Side-chain swaps in a minibinder against a stress-response A/B barrel protein

The target is a bacterial stress-response A/B barrel domain-containing protein: MMIRHCVLLKFHSDTSEEIMEAAADGIRSLPGYIPEIAMYSVGFDAKLRDDNYDLAVVGDFASPEDYLVYASHPKHLEVISELLAPYLSGRSAVQYEWNSE

The starting design is a 94-residue minibinder: NKIPSRQTRELFATFLRKIEEFAAFVEKLIAKGKAPSAIEIIIEYLLEFLEAYARQIKKRIEEEGIDGSEAARFMKRKIREAREEYKRKLRAAQ

The predicted pose of the binder on its target:
């Protein structure tokens, strides 16, 4: 059994591409600090539909406890506080159980 | 007298380490000059993670056939102590 964490992020409309890229890069750096991340995917919306969120993050964890260690890791908190919180207008998330087999 | 598995005991160690990591994170926010009201919000967010982690540990203990009430009381006490410490750090910086 694995936990898949999925989050969608929306930036304020006046947020520059440079700022959004820095945020995505900060998020992409996290597997280098957080060994509990088993799989990680970060991507900007491809603009295939109107009114989509801007950025998606998907992460896999071996247990609920590993997800909680990730969610509260100092490096993750740093990215949230410095690169995301000032610029986000929306966030939605789900964590669901799945079988890796 | 059954004791929790090694894996569950390691989760306890991680819980205690997180308390120390969060203390350091609070100090970092203070040193960066973040507004006290913003730091208060972060403190509550961090304490919510400790509560969630404690619930998962209790669940693991009980899945192993052990009464989890003593462990839960211990972790609740540690969280109360952490709340007071984090808030004390913030007050001391003002």
């Amino acid at each position: 059994m694995m936990i898949r964490h999925c989050v969608l992020l929306k930036f304020h409309s006046d947020t520059s591409e440079e700022i959004m890229e820095a945020a995505a890069d900060g998020i992409r750096s996290l597997p280098g600090y957080i060994p509990e991340i088993a799989m990680y995917s970060v991507g900007f919306d491809a603009k295939l539909r109107d009114d989509n969120y801007d950025l998606a993050v998907v992460g896999d964890f071996a247990s609920p406890e590993d997800y909680l260690v990730y969610a509260s890791h100092p490096k993750h908190l740093e990215v949230i506080s410095e690169l995301l919180a000032p610029y986000l207008s929306g966030r939605s998330a789900v964590q669901y159980e799945w079988n890796s087999e | 007298n059954k004791i929790p598995s090694r894996q569950t005991r390691e989760l306890f160690a991680t819980f205690l380490r997180k308390i120390e990591e969060f203390a350091a994170f609070v100090e970092k926010l203070i040193a960066k000059g973040k507004a006290p009201s913003a730091i208060e919000i972060i403190i509550e967010y961090l304490l919510e993670f400790l509560e969630a982690y404690a619930r998962q540990i209790k669940k693991r203990i009980e899945e192993e056939g052990i009464d989890g009430s003593e462990a839960a009381r211990f972790m609740k006490r540690k969280i109360r102590e952490a709340r007071e410490e984090y808030k004390r750090k913030l007050r001391a910086a003002q």

The site is a mostly helical stretch of the target, with the acidic E65 at one end and E78 and E82 at the other. Between them lie the hydrophobic L68, V69, A71, P74 and L77 and the small, polar S72. The binder meets this surface with its first two helices and the loop between them. All effects on binding described here, like the structures behind them, are computed predictions and not laboratory measurements. Each candidate makes one swap in the binder and is compared with the running best, initially the starting design.

1. The F25I candidate is assessed for binding, and it is predicted to bind far less strongly than the running best. F25, in binder helix 1, rests against target L77. With isoleucine the binder cannot be placed reliably, which suggests that a shorter, branched hydrophobe cannot stand in for the ring.

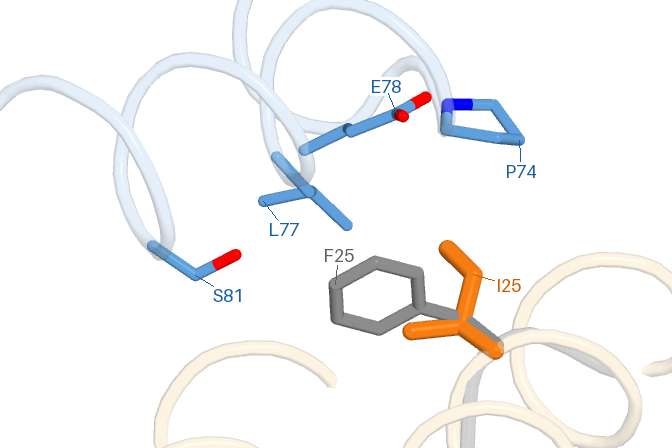
F25I overlaid on the earlier pose, with the old side chain gray, the new one orange, and target P74, L77, E78 and S81 blue. Each close-up shows one of several predicted models, with close polar atoms joined by dashes; the text follows the consensus of the predictions, so the two can differ.

2. Y53R makes predicted binding little different. Y53, in binder helix 2, lies against target E65, L68 and V69. Arginine keeps L68, gives up V69 and forms a salt bridge with E65. Elsewhere the binder gains contact around target S81 and A85 and loses some around P64, E65 and L68. These changes may cancel, and tyrosine stays.

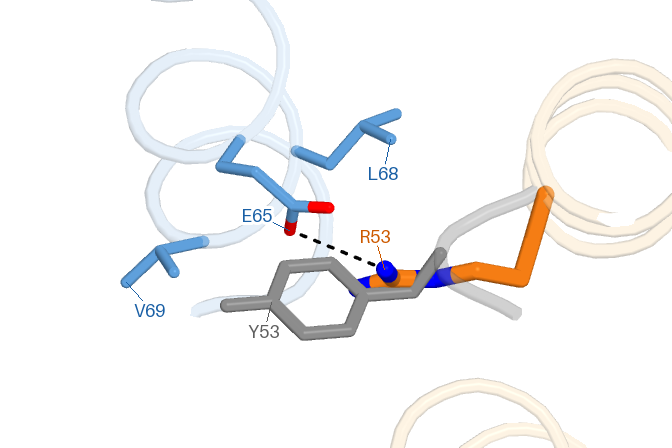
Y53R beside target E65, L68 and V69.

3. The K18E candidate's computed affinity decreases. K18, in binder helix 1, hydrogen-bonds to both the backbone and the side chain of target S72. Glutamate keeps only the side-chain bond, and the binder shifts on the target. A likely reason is that a carboxylate cannot donate a hydrogen bond to a backbone carbonyl.

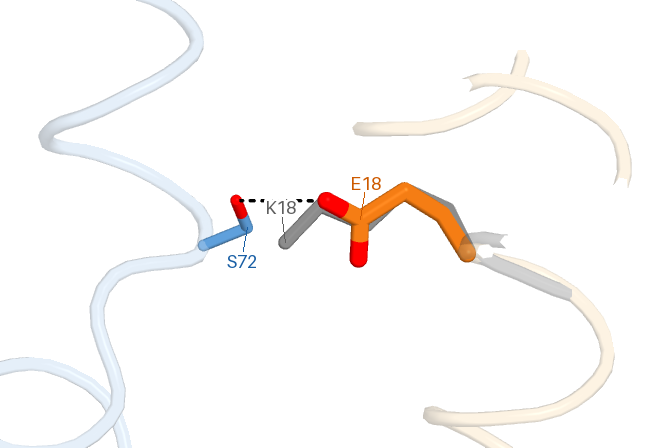
K18E near target S72, with the old binder overlaid on the new pose.

4. Here K18W is examined, and modelled binding is greatly diminished. Lysine's bonds to target S72 give way to a complex with no dependable arrangement. A bulky, largely nonpolar ring is probably a poor substitute for a flexible amine at this polar spot.

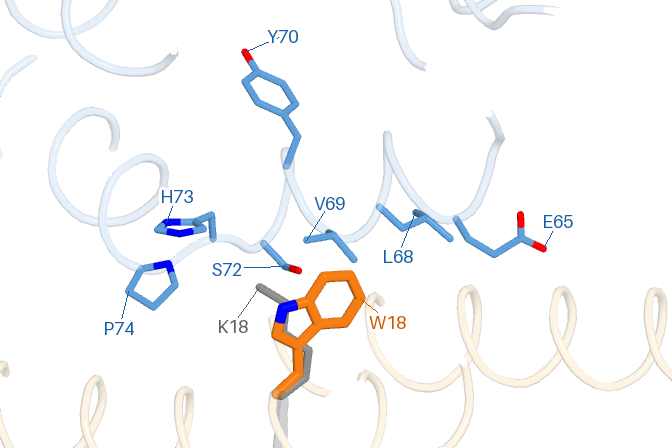
K18W overlaid on the earlier pose, among target residues including L68, V69, S72 and P74.

5. Judged against the running best, L46D confers much weaker predicted binding. L46, in binder helix 2, touches target L77, whereas the aspartate candidate finds no convincing position. Burying a charge against that leucine is presumably costly.

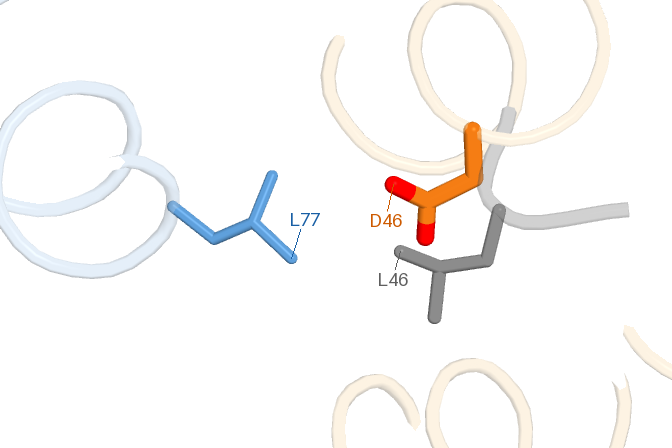
L46D beside target L77.

6. The F25Y candidate is expected to bind less strongly than the running best. Tyrosine preserves the ring's contact with target L77 and adds hydrogen bonds to the L77 backbone and to S81. However, binder K18 loses its bond to the target S72 backbone, and binder K28 its salt bridge with target E78. Accommodating the hydroxyl may cost more elsewhere than it gains locally.

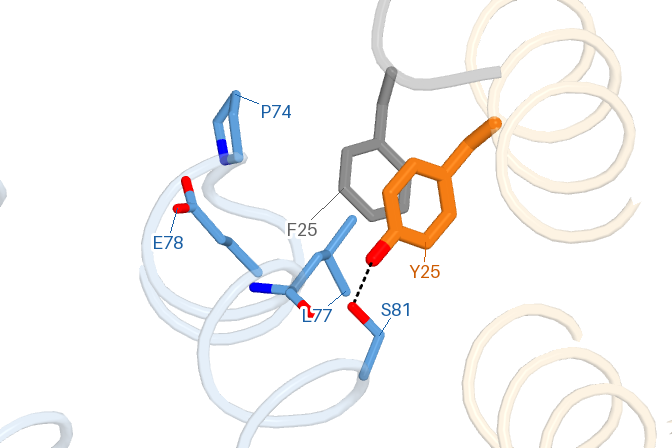
F25Y with target P74, L77, E78 and S81.

7. F25S makes predicted binding far weaker. Serine removes the ring that covers target L77, and no trustworthy bound structure emerges. Of the replacements at this position, only tyrosine holds the binder in place, so a broad aromatic face appears to matter.

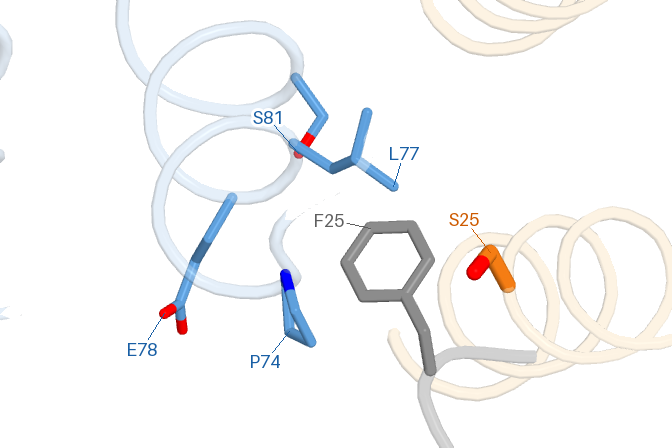
F25S with target P74, L77, E78 and S81.

8. The K18S candidate's modelled affinity falls. Serine seems too short to reach target S72 as lysine does, and it makes no lasting contact with the target. New contacts from binder L29 and I42 around target I80 and S81 do not make up the difference.

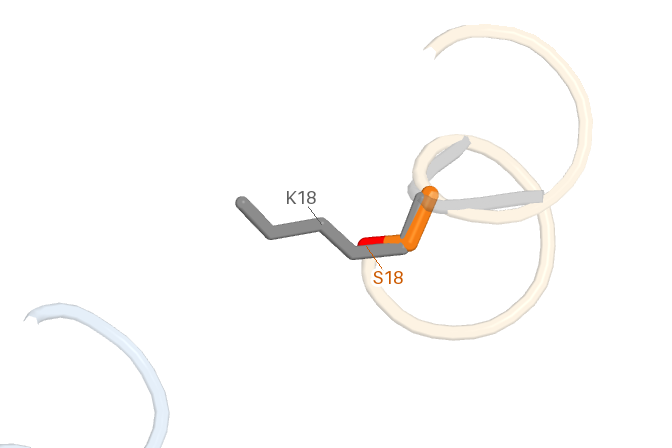
K18S with the old binder overlaid on the new pose and no target residue near enough to draw.

9. Next K18M is examined, and it sharply reduces predicted binding. Methionine is close to lysine in shape but lacks the amine that bonds to target S72, and the binder's placement becomes uncertain. This points to the charged tip, more than length alone, as what lysine contributes.

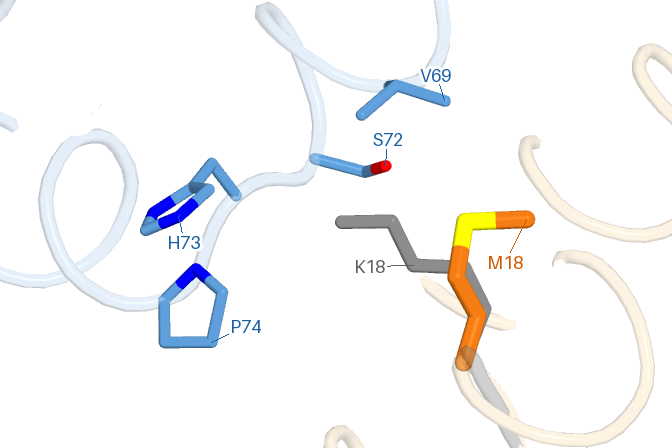
K18M overlaid on the earlier pose, with target V69, S72, H73 and P74.

10. Compared with the running best, K28H confers essentially no change in computed binding. K28, in binder helix 1, forms a salt bridge with target E78. Histidine only grazes that glutamate, while binder F25 comes into contact with it. The bridge looks dispensable, but the swap is not carried forward.

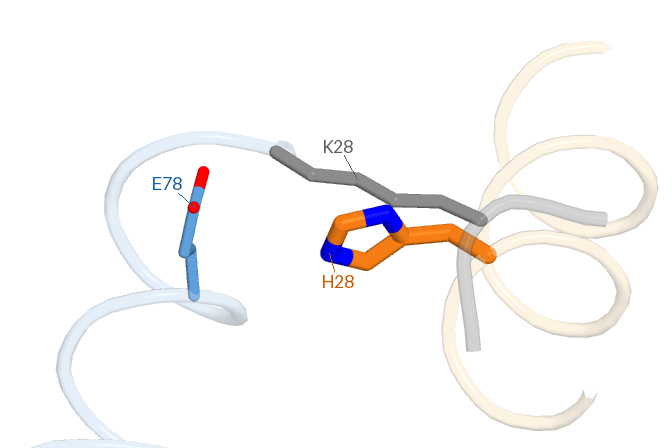
K28H beside target E78.

11. The K18R candidate is predicted to bind less strongly than the running best. Arginine retains the positive charge and both touches and hydrogen-bonds to target S72, but it misses the backbone bond. Charge alone seems insufficient, and lysine's compact amine may fit the geometry better.

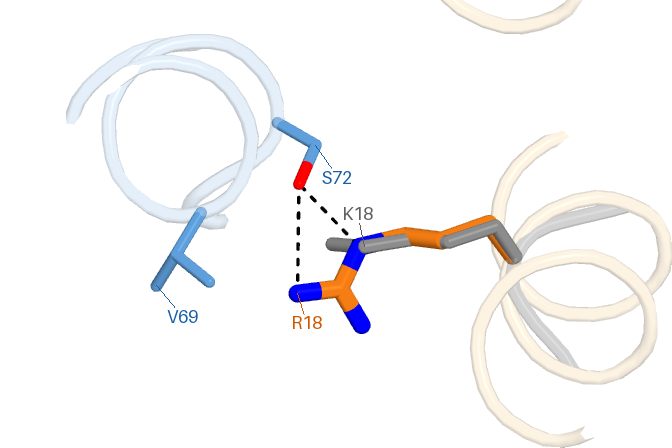
K18R near target V69 and S72, with the old binder overlaid on the new pose.

12. L46M leaves modelled binding about the same. Methionine sits against target L77 just as leucine does. Set beside the aspartate result, this suggests that the position needs a hydrophobic side chain but allows some freedom of shape. Leucine is retained.

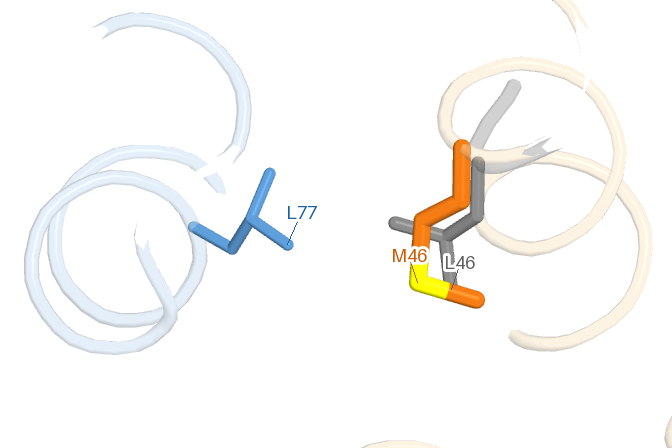
L46M beside target L77.

13. The F22I candidate's predicted affinity drops. F22, in binder helix 1, leans on target S72, whereas isoleucine has no consistent partner on the target. The shorter side chain probably fails to span the gap. The starting design remains the running best.

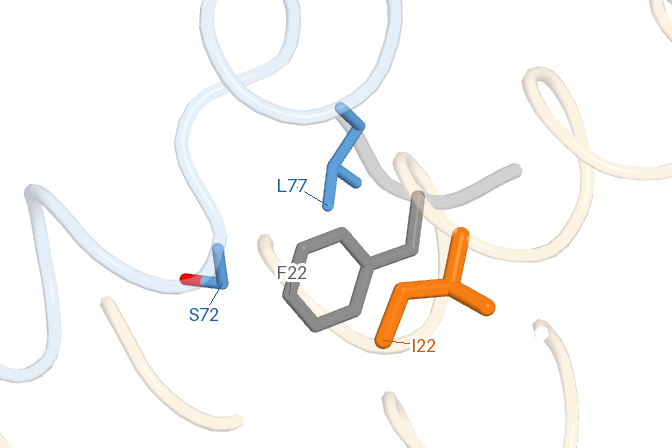
F22I with target S72 and L77.

14. Here I42V is examined, and computed binding is greatly enhanced. I42, in binder helix 2, has no stable target contact, but valine settles against target S81. Binder F25 and L29 also reach S81, and binder A38 meets target A85. The salt bridge to target E78 goes, as does some contact with L68 and V69. Removing a methyl group may let this end of the binder seat better, though Y53R gains the same surrounding contacts without benefit, so they do not fully explain the effect. This candidate becomes the running best.

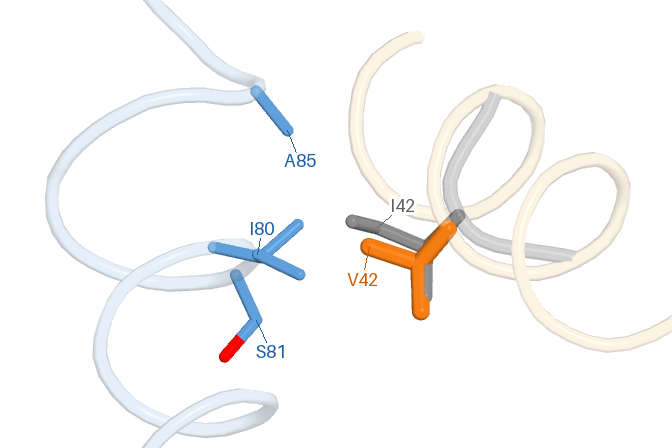
I42V near target I80, S81 and A85, with the old binder overlaid on the new pose.

15. Judged against the running best, which now carries V42, K34Y confers weaker predicted binding. K34, in the binder's loop, forms a salt bridge with target E82, while tyrosine merely rests against it. Charge pairing seems to count at this edge of the site, and lysine stays.

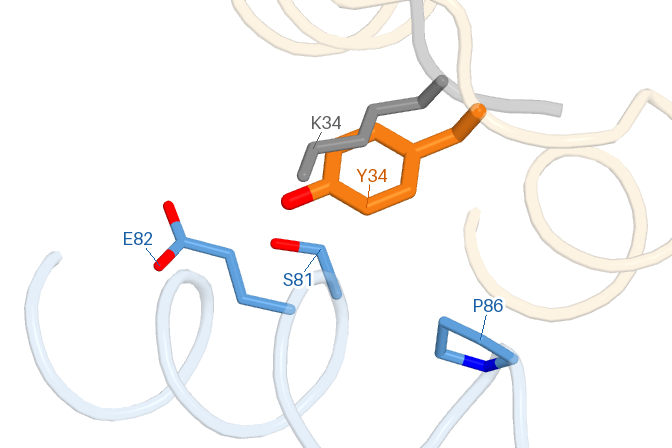
K34Y with target S81, E82 and P86.

16. The F49V candidate is expected to bind more strongly than the running best. F49, in binder helix 2, covers target L68, A71 and S72, and valine keeps the latter two. Binder Y53 gains hydrogen bonds to the target's L68 backbone and S72, while binder Y45 stops pressing against target A71. The smaller side chain plausibly makes room for the Y53 hydroxyl. The swap is kept.

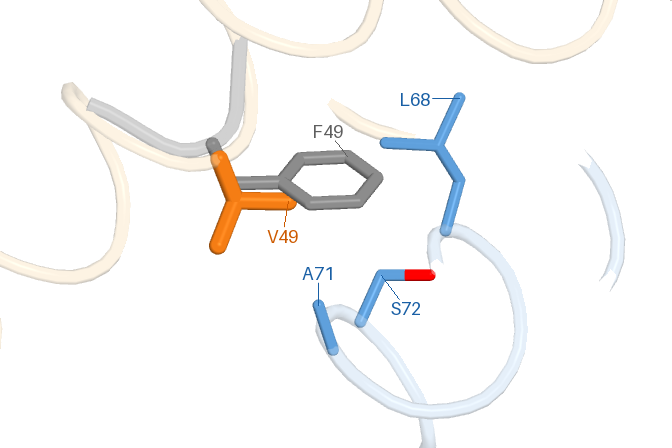
F49V with target L68, A71 and S72.

The best design overall carries I42V+F49V and is predicted to bind far more strongly than the start: NKIPSRQTRELFATFLRKIEEFAAFVEKLIAKGKAPSAIEIVIEYLLEVLEAYARQIKKRIEEEGIDGSEAARFMKRKIREAREEYKRKLRAAQ

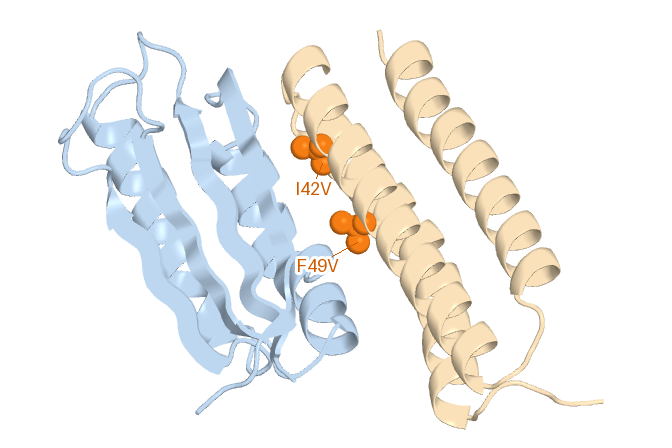
The final complex, with the target pale blue, the binder pale orange and the I42V+F49V side chains as orange spheres.

The predictions favor a binder that surrounds target L77 with hydrophobic side chains: phenylalanine at binder positions 22 and 25, and leucine or methionine at 46. They favor the smaller valine at binder 42, facing target S81, and at 49, facing target A71 and S72. Lysine is preferred at binder 18, where it alone among the residues tried bonds to the target S72 backbone, and at 34, where it pairs with target E82. Binder K32 and R60 also pair with target E82 and E65 respectively, though neither is tested by a swap.

Binder positions 28 and 53 tolerate histidine and arginine respectively in the starting design, but Y53 may be less replaceable once V49 is present and its hydrogen bonds form. The predictions argue against removing the ring at binder 22 or 25, adding a hydroxyl to the ring at 25, placing an acid at 46, or giving up the charge at 34. They also argue against replacing binder K18, above all with a hydrophobic residue.